# Editing a minibinder against a bacterial acylphosphatase

The target is a bacterial acylphosphatase, a small enzyme that hydrolyses acyl phosphates. The binding site lies mainly on its β-sheet, along an edge strand and the neighbouring sheet face. All structures and binding outcomes here come from computer prediction, and none from experiment.

Target sequence: MASDPTRQRLHALVLGRVQRVCYRSFVLDEARQLGLSGSVRNLPDGRVEVIAEGPQPALRSLVARLRTGPRDALVAAVGEDWQEPTGTHTGFRIES

Starting minibinder: MSLEELLEFLRENGFEFEELPDGNILVKMKGSSGRYMTWSFPRNERGIRIFERFVEEYLEANQ

Backbone model:
């Protein structure tokens, strides 16, 4: 089956002043540097949704970056839902 | 609202939470899908106020 049992899927929601502050570009850059696949998008309610798959240590590093965010963001909370990987993403992208 | 007041409010409303050794607070909240999310929040005044409002809206939506 999978060759790396440490791979996981992270579904994260970011609460705060996190839209219109280049948050999605920040996430894209961080996720690609960490070799993660998935997506990031703005939600209608003002939150940012991040879906990422890859090795658990890389995902934990991503979460730490989500809590900081880019310079102009105010991150109030990060919600994390850890799931089994689906393998459905190739690369990391921003979605509408 | 202070951090202490927020934590007491969460406890009184039945939320599970845990203070980690590094000082972060983790709160479990059930989403609309029935799955739990674990929320971590920074310990600063502005973030606490935003999280408090989020929790209040969550409780209103589930009444």
């Amino acid at each position: 089956m999978a060759s790396d049992p440490t791979r996981q899927r992270l579904h994260a929601l970011v609460l705060g002043r996190v839209q219109r502050v280049c948050y999605r570009s920040f996430v894209l850059d961080e996720a690609r540097q960490l070799g993660l696949s998935g997506s990031v998008r703005n939600l209608p309610d003002g939150r940012v949704e991040v879906i990422a798959e890859g090795p658990q240590p890389a995902l934990r590093s991503l979460v730490a970056r989500l809590r900081t965010g880019p310079r102009d963001a105010l991150v109030a909370a990060v919600g994390e839902d850890w799931q089994e990987p689906t393998g459905t993403h190739t690369g990391f992208r921003i979605e509408s | 609202m202070s951090l202490e007041e927020l934590l007491e409010f969460l406890r009184e409303n039945g939320f599970e939470f845990e203070e980690l050794p590094d000082g972060n607070i983790l709160v479990k909240m059930k989403g609309s899908s029935g799955r739990y999310m674990t929320w971590s929040f920074p310990r600063n005044e502005r973030g606490i106020r935003i999280f408090e409002r989020f929790v209040e809206e969550y409780l209103e939506a589930n009444q």

The binder's third strand pairs with the target's edge strand at Val78 and Glu80, while its second helix lies over target Leu15, Ala76 and Ala77. Each trial is compared with the parent sequence, the best design up to that point.

## Trial 1: W39F

Binder Trp39, in the third strand, packs against target Leu13, Ala77, Val78 and Gly79. With phenylalanine there, predicted affinity is far lower, and the parent stays. The complex cannot be modelled with confidence; in this sequence, the smaller ring may leave the interface underfilled.

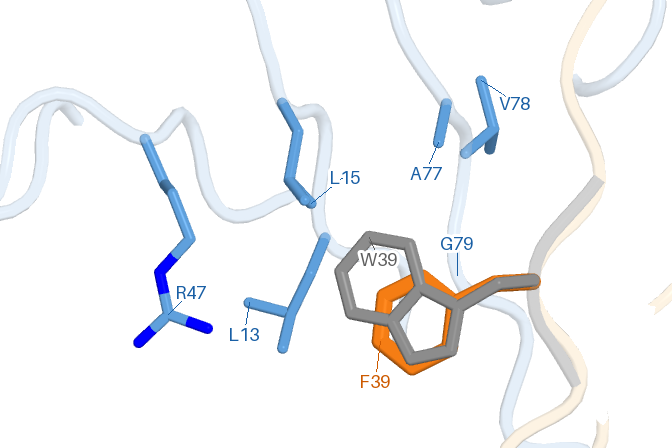
W39F near target Leu13, Leu15 and Ala77 to Gly79, with the old side chain gray, the new one orange and target residues blue. Dashes in these pictures mark polar contacts in a single prediction; a bond that most other predictions lack is treated as absent in the text.

## Trial 2: E60A

Binder Glu60, in the second helix, has no lasting contact with the target. Alanine leaves predicted binding about the same and is not kept. It too makes no steady contact, which may explain the indifference.

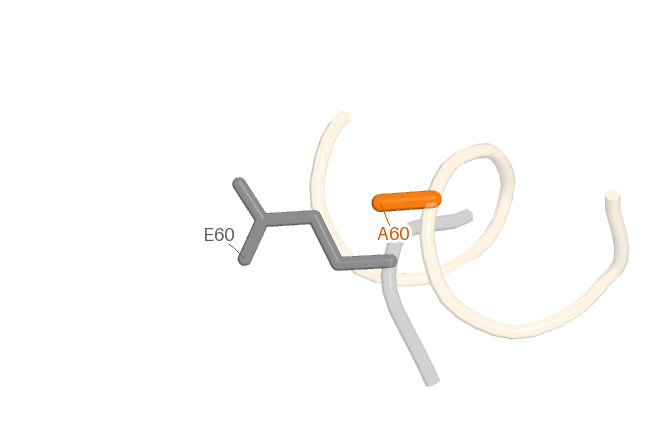
E60A, with no target residue near enough to draw.

## Trial 3: R35A and M37F

In the binder's third strand, Arg35 forms a salt bridge with target Asp81, and Met37 lies against Leu13, Gly79 and Asp81. The pair is predicted to diminish binding sharply and is dropped. No reliable placement emerges. Either the lost charge or a rigid ring replacing a flexible chain could be responsible.

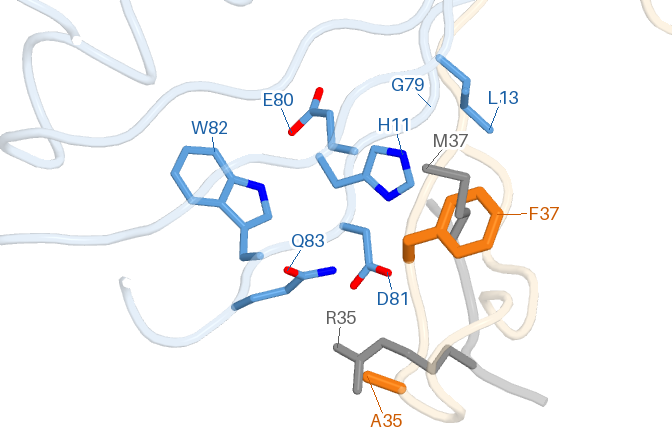
R35A and M37F near target His11, Leu13 and Gly79 to Gln83.

## Trial 4: R35K and I50R

Binder Arg35 pairs with target Asp81, while Ile50 in the second helix touches target Leu15 and Ala76. This variant is a much poorer predicted binder, so the parent stands. Its position on the target is uncertain. Lysine preserves the charge at 35, making arginine in a nonpolar patch the likelier culprit, though neither edit is tested alone.

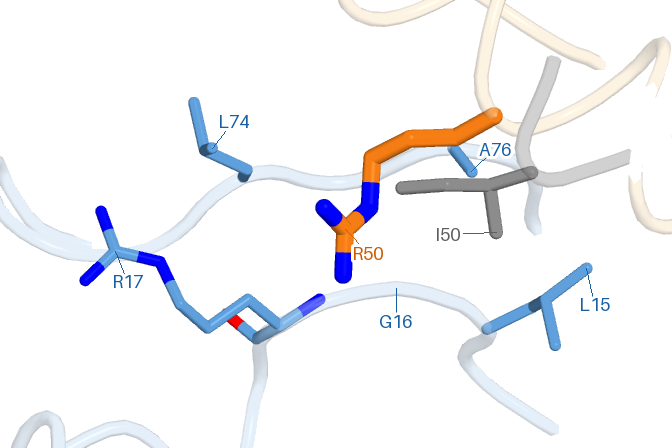
I50R near target Leu15, Gly16, Arg17, Leu74 and Ala76.

## Trial 5: S2T and G47N

Binder Ser2 is a loop residue with no steady target contact, and Gly47 in the second helix only grazes target Ala76. Together the edits are expected to enhance affinity, and both enter the parent sequence.

Asn47 now rests on Ala76, while Thr2 stays out of contact. Binder Arg35 also reaches target Gln83, and binder Arg46 is no longer close to the like charge of target Arg17. Filling the space beside Ala76 plausibly helps, but the edits cannot be credited separately.

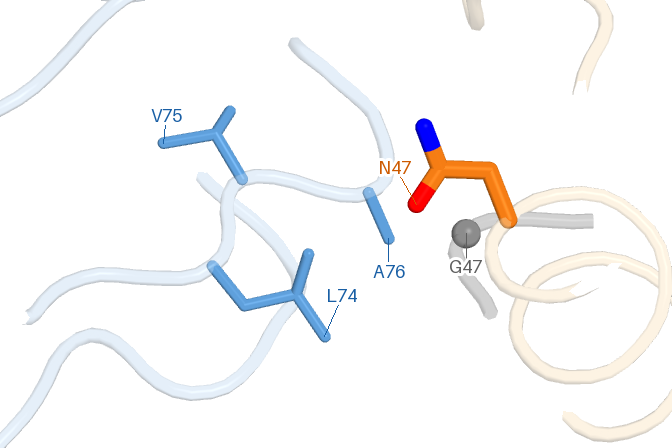
G47N near target Leu74, Val75 and Ala76.

## Trial 6: L26A

Binder Leu26, in the second strand, does not engage the target. The alanine variant is predicted to bind better and becomes the parent. The contacts do not explain why: Ala26 is also out of contact, and binder Ser40 even loses a side-chain hydrogen bond to target Val78.

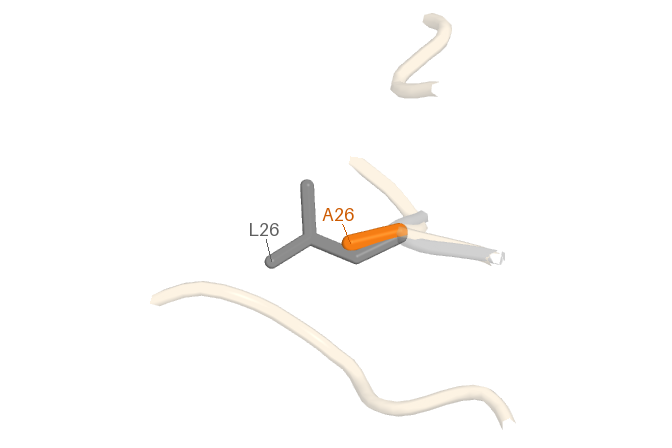
L26A, with no target residue close enough to show.

## Trial 7: M37H and S40L

Binder Met37 now lies against target His11, Leu13, Gly79 and Glu80. Binder Ser40 hydrogen-bonds to target Arg67 and pairs with the Val78 backbone. Predicted affinity is lower with these edits, and neither is kept.

His37 retains the packing and adds a hydrogen bond to His11. Leu40 preserves the backbone pairing but, lacking a hydroxyl, loses the bond to Arg67. That loss may outweigh the gain, or histidine may simply fit less well.

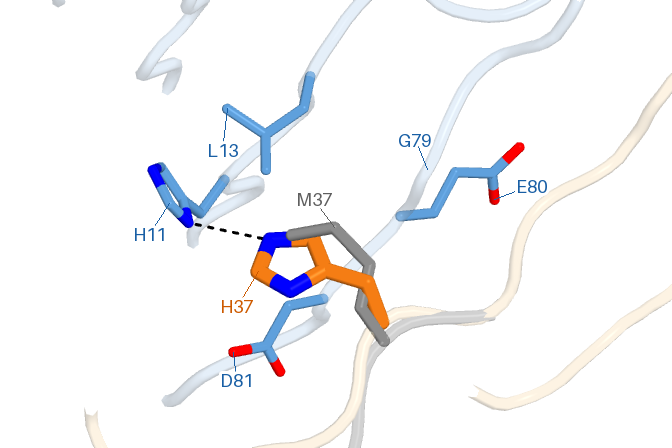
M37H near target His11, Leu13 and Gly79 to Asp81.

## Trial 8: W39F

Binder Trp39 still touches target Leu13 and Ala77 to Gly79, in a parent that now carries S2T, L26A and G47N. This time phenylalanine is predicted to boost binding, and it is carried forward.

Phe39 sits against Leu13, Leu15 and Gly79. The binder's helix contacts rearrange: Phe54 gains Leu13, Ile50 trades Leu15 for Gly16, and Arg46 and Asn47 lose their packing. The smaller ring may allow a snugger fit around the target's leucines. Since the same edit fared so differently in trial 1, its value evidently depends on the surrounding sequence.

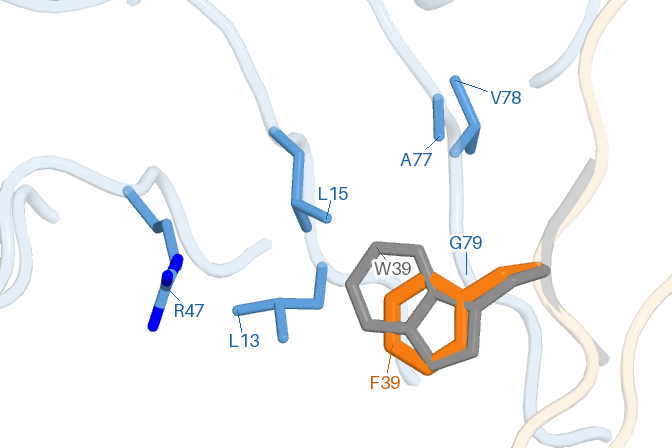
W39F near target Leu13, Leu15, Arg47 and Ala77 to Gly79.

## Trial 9: S32P and R43P

Binder Ser32 and Arg43 sit in loops on either side of the third strand, neither in steady contact with the target. The double proline variant is a better predicted binder and takes over as parent.

Neither proline makes a lasting contact. However, binder Asn47 now hydrogen-bonds to the backbone of target Ala76, Met37 reaches target Ala12, and Arg46 returns to target Leu74. Proline restricts backbone motion, so one or both may help hold the interface in shape.

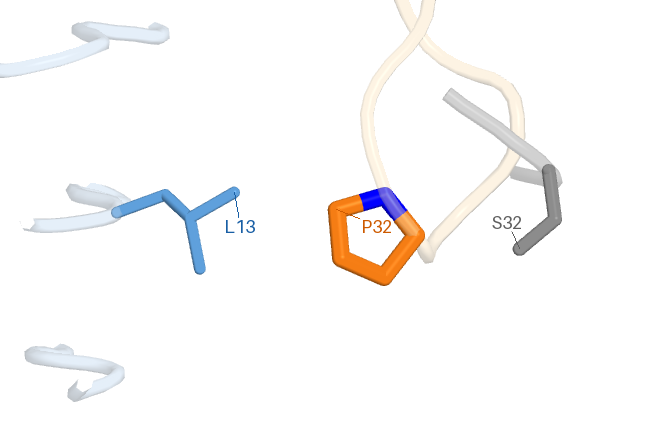
S32P near target Leu13, with the old binder laid onto the new pose.

## Trial 10: N47Q and F51E

In the binder's second helix, Asn47 packs and hydrogen-bonds at target Ala76, and Phe51 touches target Leu15. Predicted affinity falls steeply, and the pair is discarded. No trustworthy complex is obtained. A carboxylate beside leucine is probably costly, and glutamine may be too long for the backbone bond.

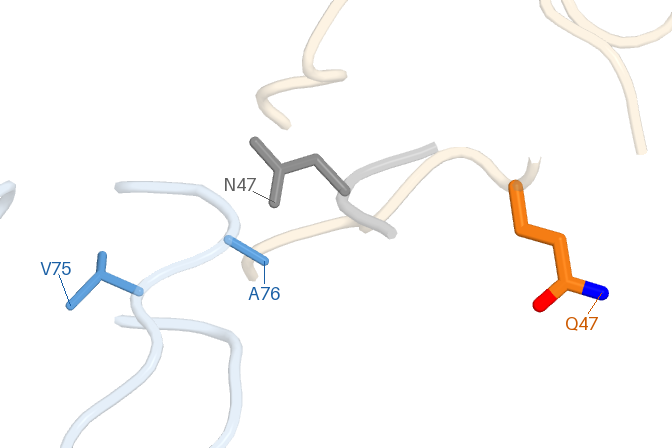
N47Q near target Val75 and Ala76, with the variant laid onto the earlier design's pose.

## Trial 11: F39L and N47Q

Binder Phe39 covers target Leu13, Leu15 and Gly79, while Asn47 bonds to the target's Ala76 backbone. The variant is predicted to bind far worse, leaving the parent in place.

Leu39 loses Leu13, as does binder Phe54. Gln47 still touches Ala76 but forms no hydrogen bond. Both edits conserve general chemistry, which suggests that exact shape and length matter in at least one of these positions.

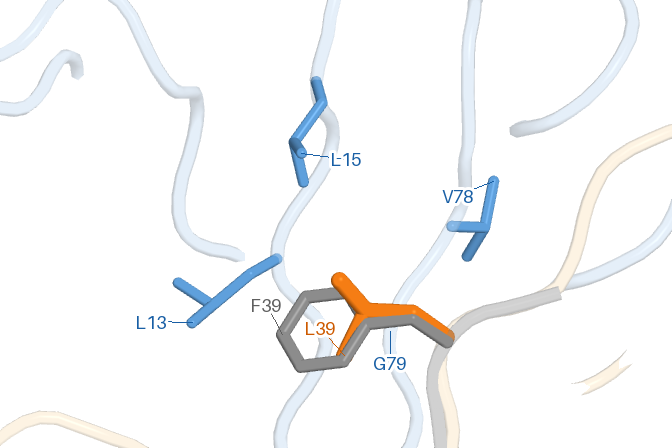
F39L near target Leu13, Leu15, Val78 and Gly79.

## Trial 12: F39Q and F54Q

Binder Phe39 and Phe54 both contact target Leu13 and Leu15, and Phe54 also lies against target Arg47. Glutamines here are expected to reduce affinity greatly and are not adopted.

Gln39 hydrogen-bonds to the Gly79 backbone but leaves both leucines, and Gln54 keeps only Leu15. The salt bridge from binder Glu57 to target Arg47 also goes. A new polar bond apparently cannot repay the lost hydrophobic packing.

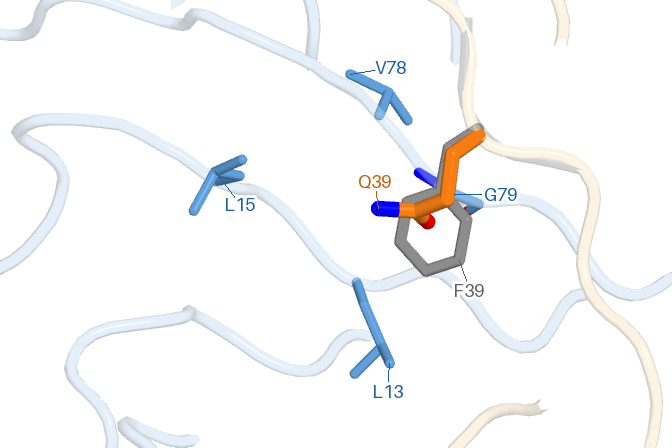
F39Q near target Leu13, Leu15, Val78 and Gly79.

## Trial 13: R35A and E57R

Binder Arg35 touches target Gln83 and forms a salt bridge with Asp81, while binder Glu57 forms one with target Arg47. The result is a poorer predicted binder, and the parent is retained.

Ala35 merely brushes Asp81, and Arg57 hardly reaches target Asp45. Both salt bridges are gone, a likely cause, although their shares cannot be separated.

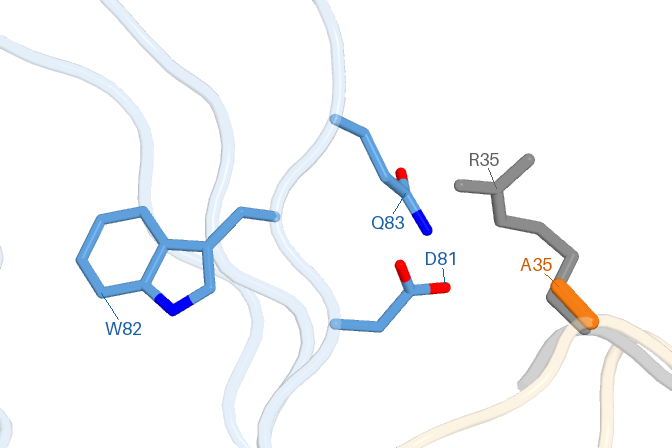
R35A near target Asp81, Trp82 and Gln83.

## Trial 14: S33E

Binder Ser33 is a loop residue without a stable target contact. Predicted affinity is essentially unchanged with glutamate, which is not carried forward. Neighbouring Pro32 now touches target His11, but Glu33 finds no partner, so its charge probably matters little.

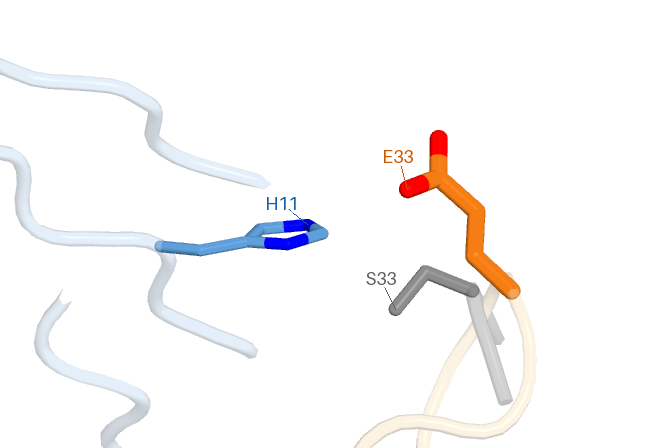
S33E near target His11.

## Trial 15: F54L

Binder Phe54 spans target Leu13, Leu15 and Arg47. Leucine is predicted to diminish binding severely, so phenylalanine stays.

Leu54 reaches only Leu15, and binder Glu57 loses its salt bridge, much as with glutamine at 54 in trial 12. This single edit suggests that hydrophobicity is not enough: the position seems to need the ring's breadth.

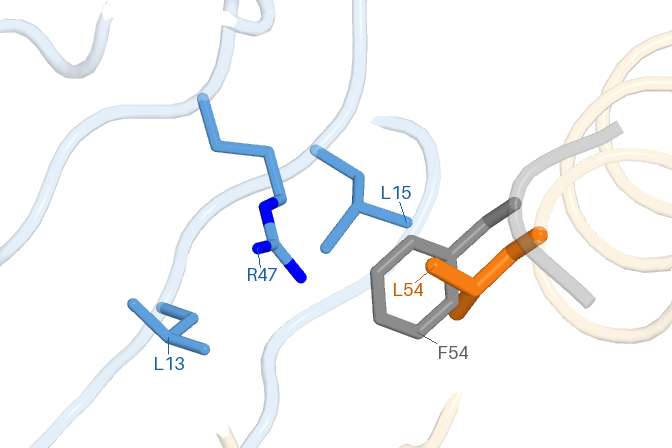
F54L near target Leu13, Leu15 and Arg47.

## Trial 16: M37P

Binder Met37 stretches across target His11 to Leu13 and Gly79 to Asp81. With proline, the design is predicted to bind much worse, and the edit is dropped.

Pro37 touches only Asp81. It lacks methionine's reach and probably distorts the pairing strand, a very different setting from the loops that accepted prolines in trial 9.

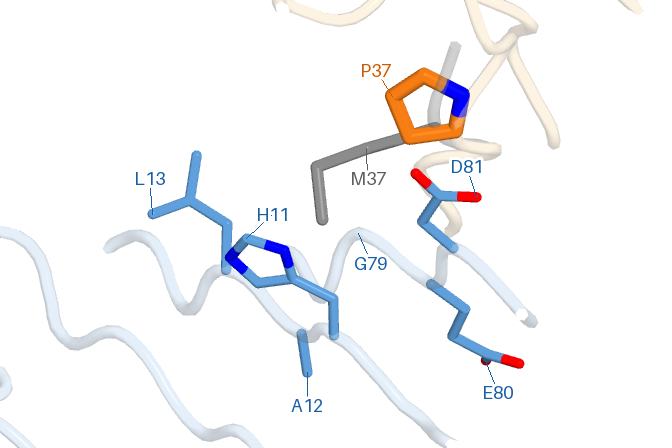
M37P near target His11 to Leu13 and Gly79 to Asp81.

## Trial 17: T38I and R46E

Binder Thr38 pairs with the backbone of target Glu80, and Arg46 leans on target Leu74. Predicted binding holds roughly level, and the parent remains.

Ile38 and Glu46 keep the same contacts. Backbone pairing needs no hydroxyl, and packing on leucine needs no particular charge, which may explain the tolerance.

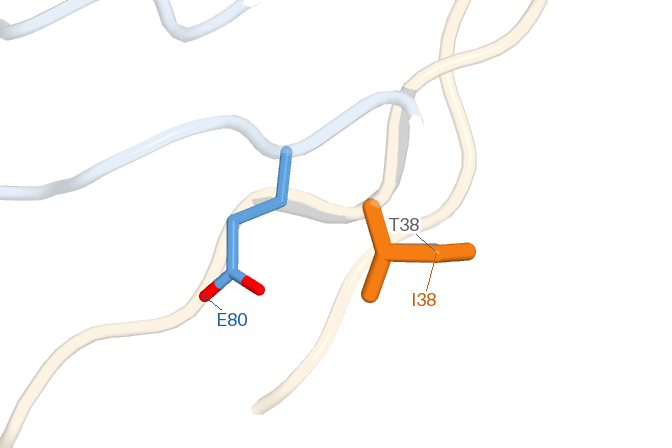
T38I near target Glu80.

## The best design

The best design comes from trial 9 and carries S2T, L26A, S32P, W39F, R43P and G47N. Its predicted affinity is far higher than that of the starting binder, and its interface is modelled with confidence.

Final sequence: MTLEELLEFLRENGFEFEELPDGNIAVKMKGPSGRYMTFSFPPNERNIRIFERFVEEYLEANQ

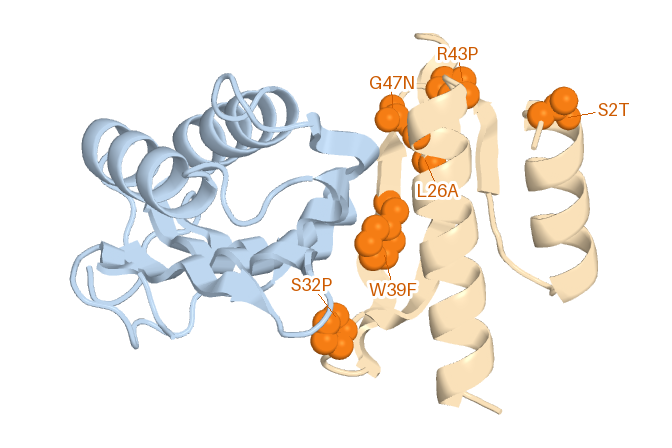
The final complex, with the target pale blue, the binder pale orange and side chains that differ from the start as orange spheres.

## What this target wants

The predictions favor a binder strand that pairs with target Val78 and Glu80 through positions 40 and 38, with a long, flexible Met37 reaching across the sheet. They also favor hydrophobic cover over target Leu13, Leu15 and their neighbours, supplied by binder Phe39, Ile50, Phe51 and Phe54. The evidence for a ring is clearest at 54, while the preferred ring at 39 depends on the rest of the binder.

Around this core, the favored designs place binder Arg35 by target Asp81, Glu57 by target Arg47, Ser40 by target Arg67 and Asn47 by the target's Ala76 backbone. These preferences rest on paired edits and are less certain. Binder positions 33, 38, 46 and 60 appear tolerant.

The predictions argue against proline at 37, charged or polar replacements in the hydrophobic core, leucine in place of Phe54, and giving up both salt bridges.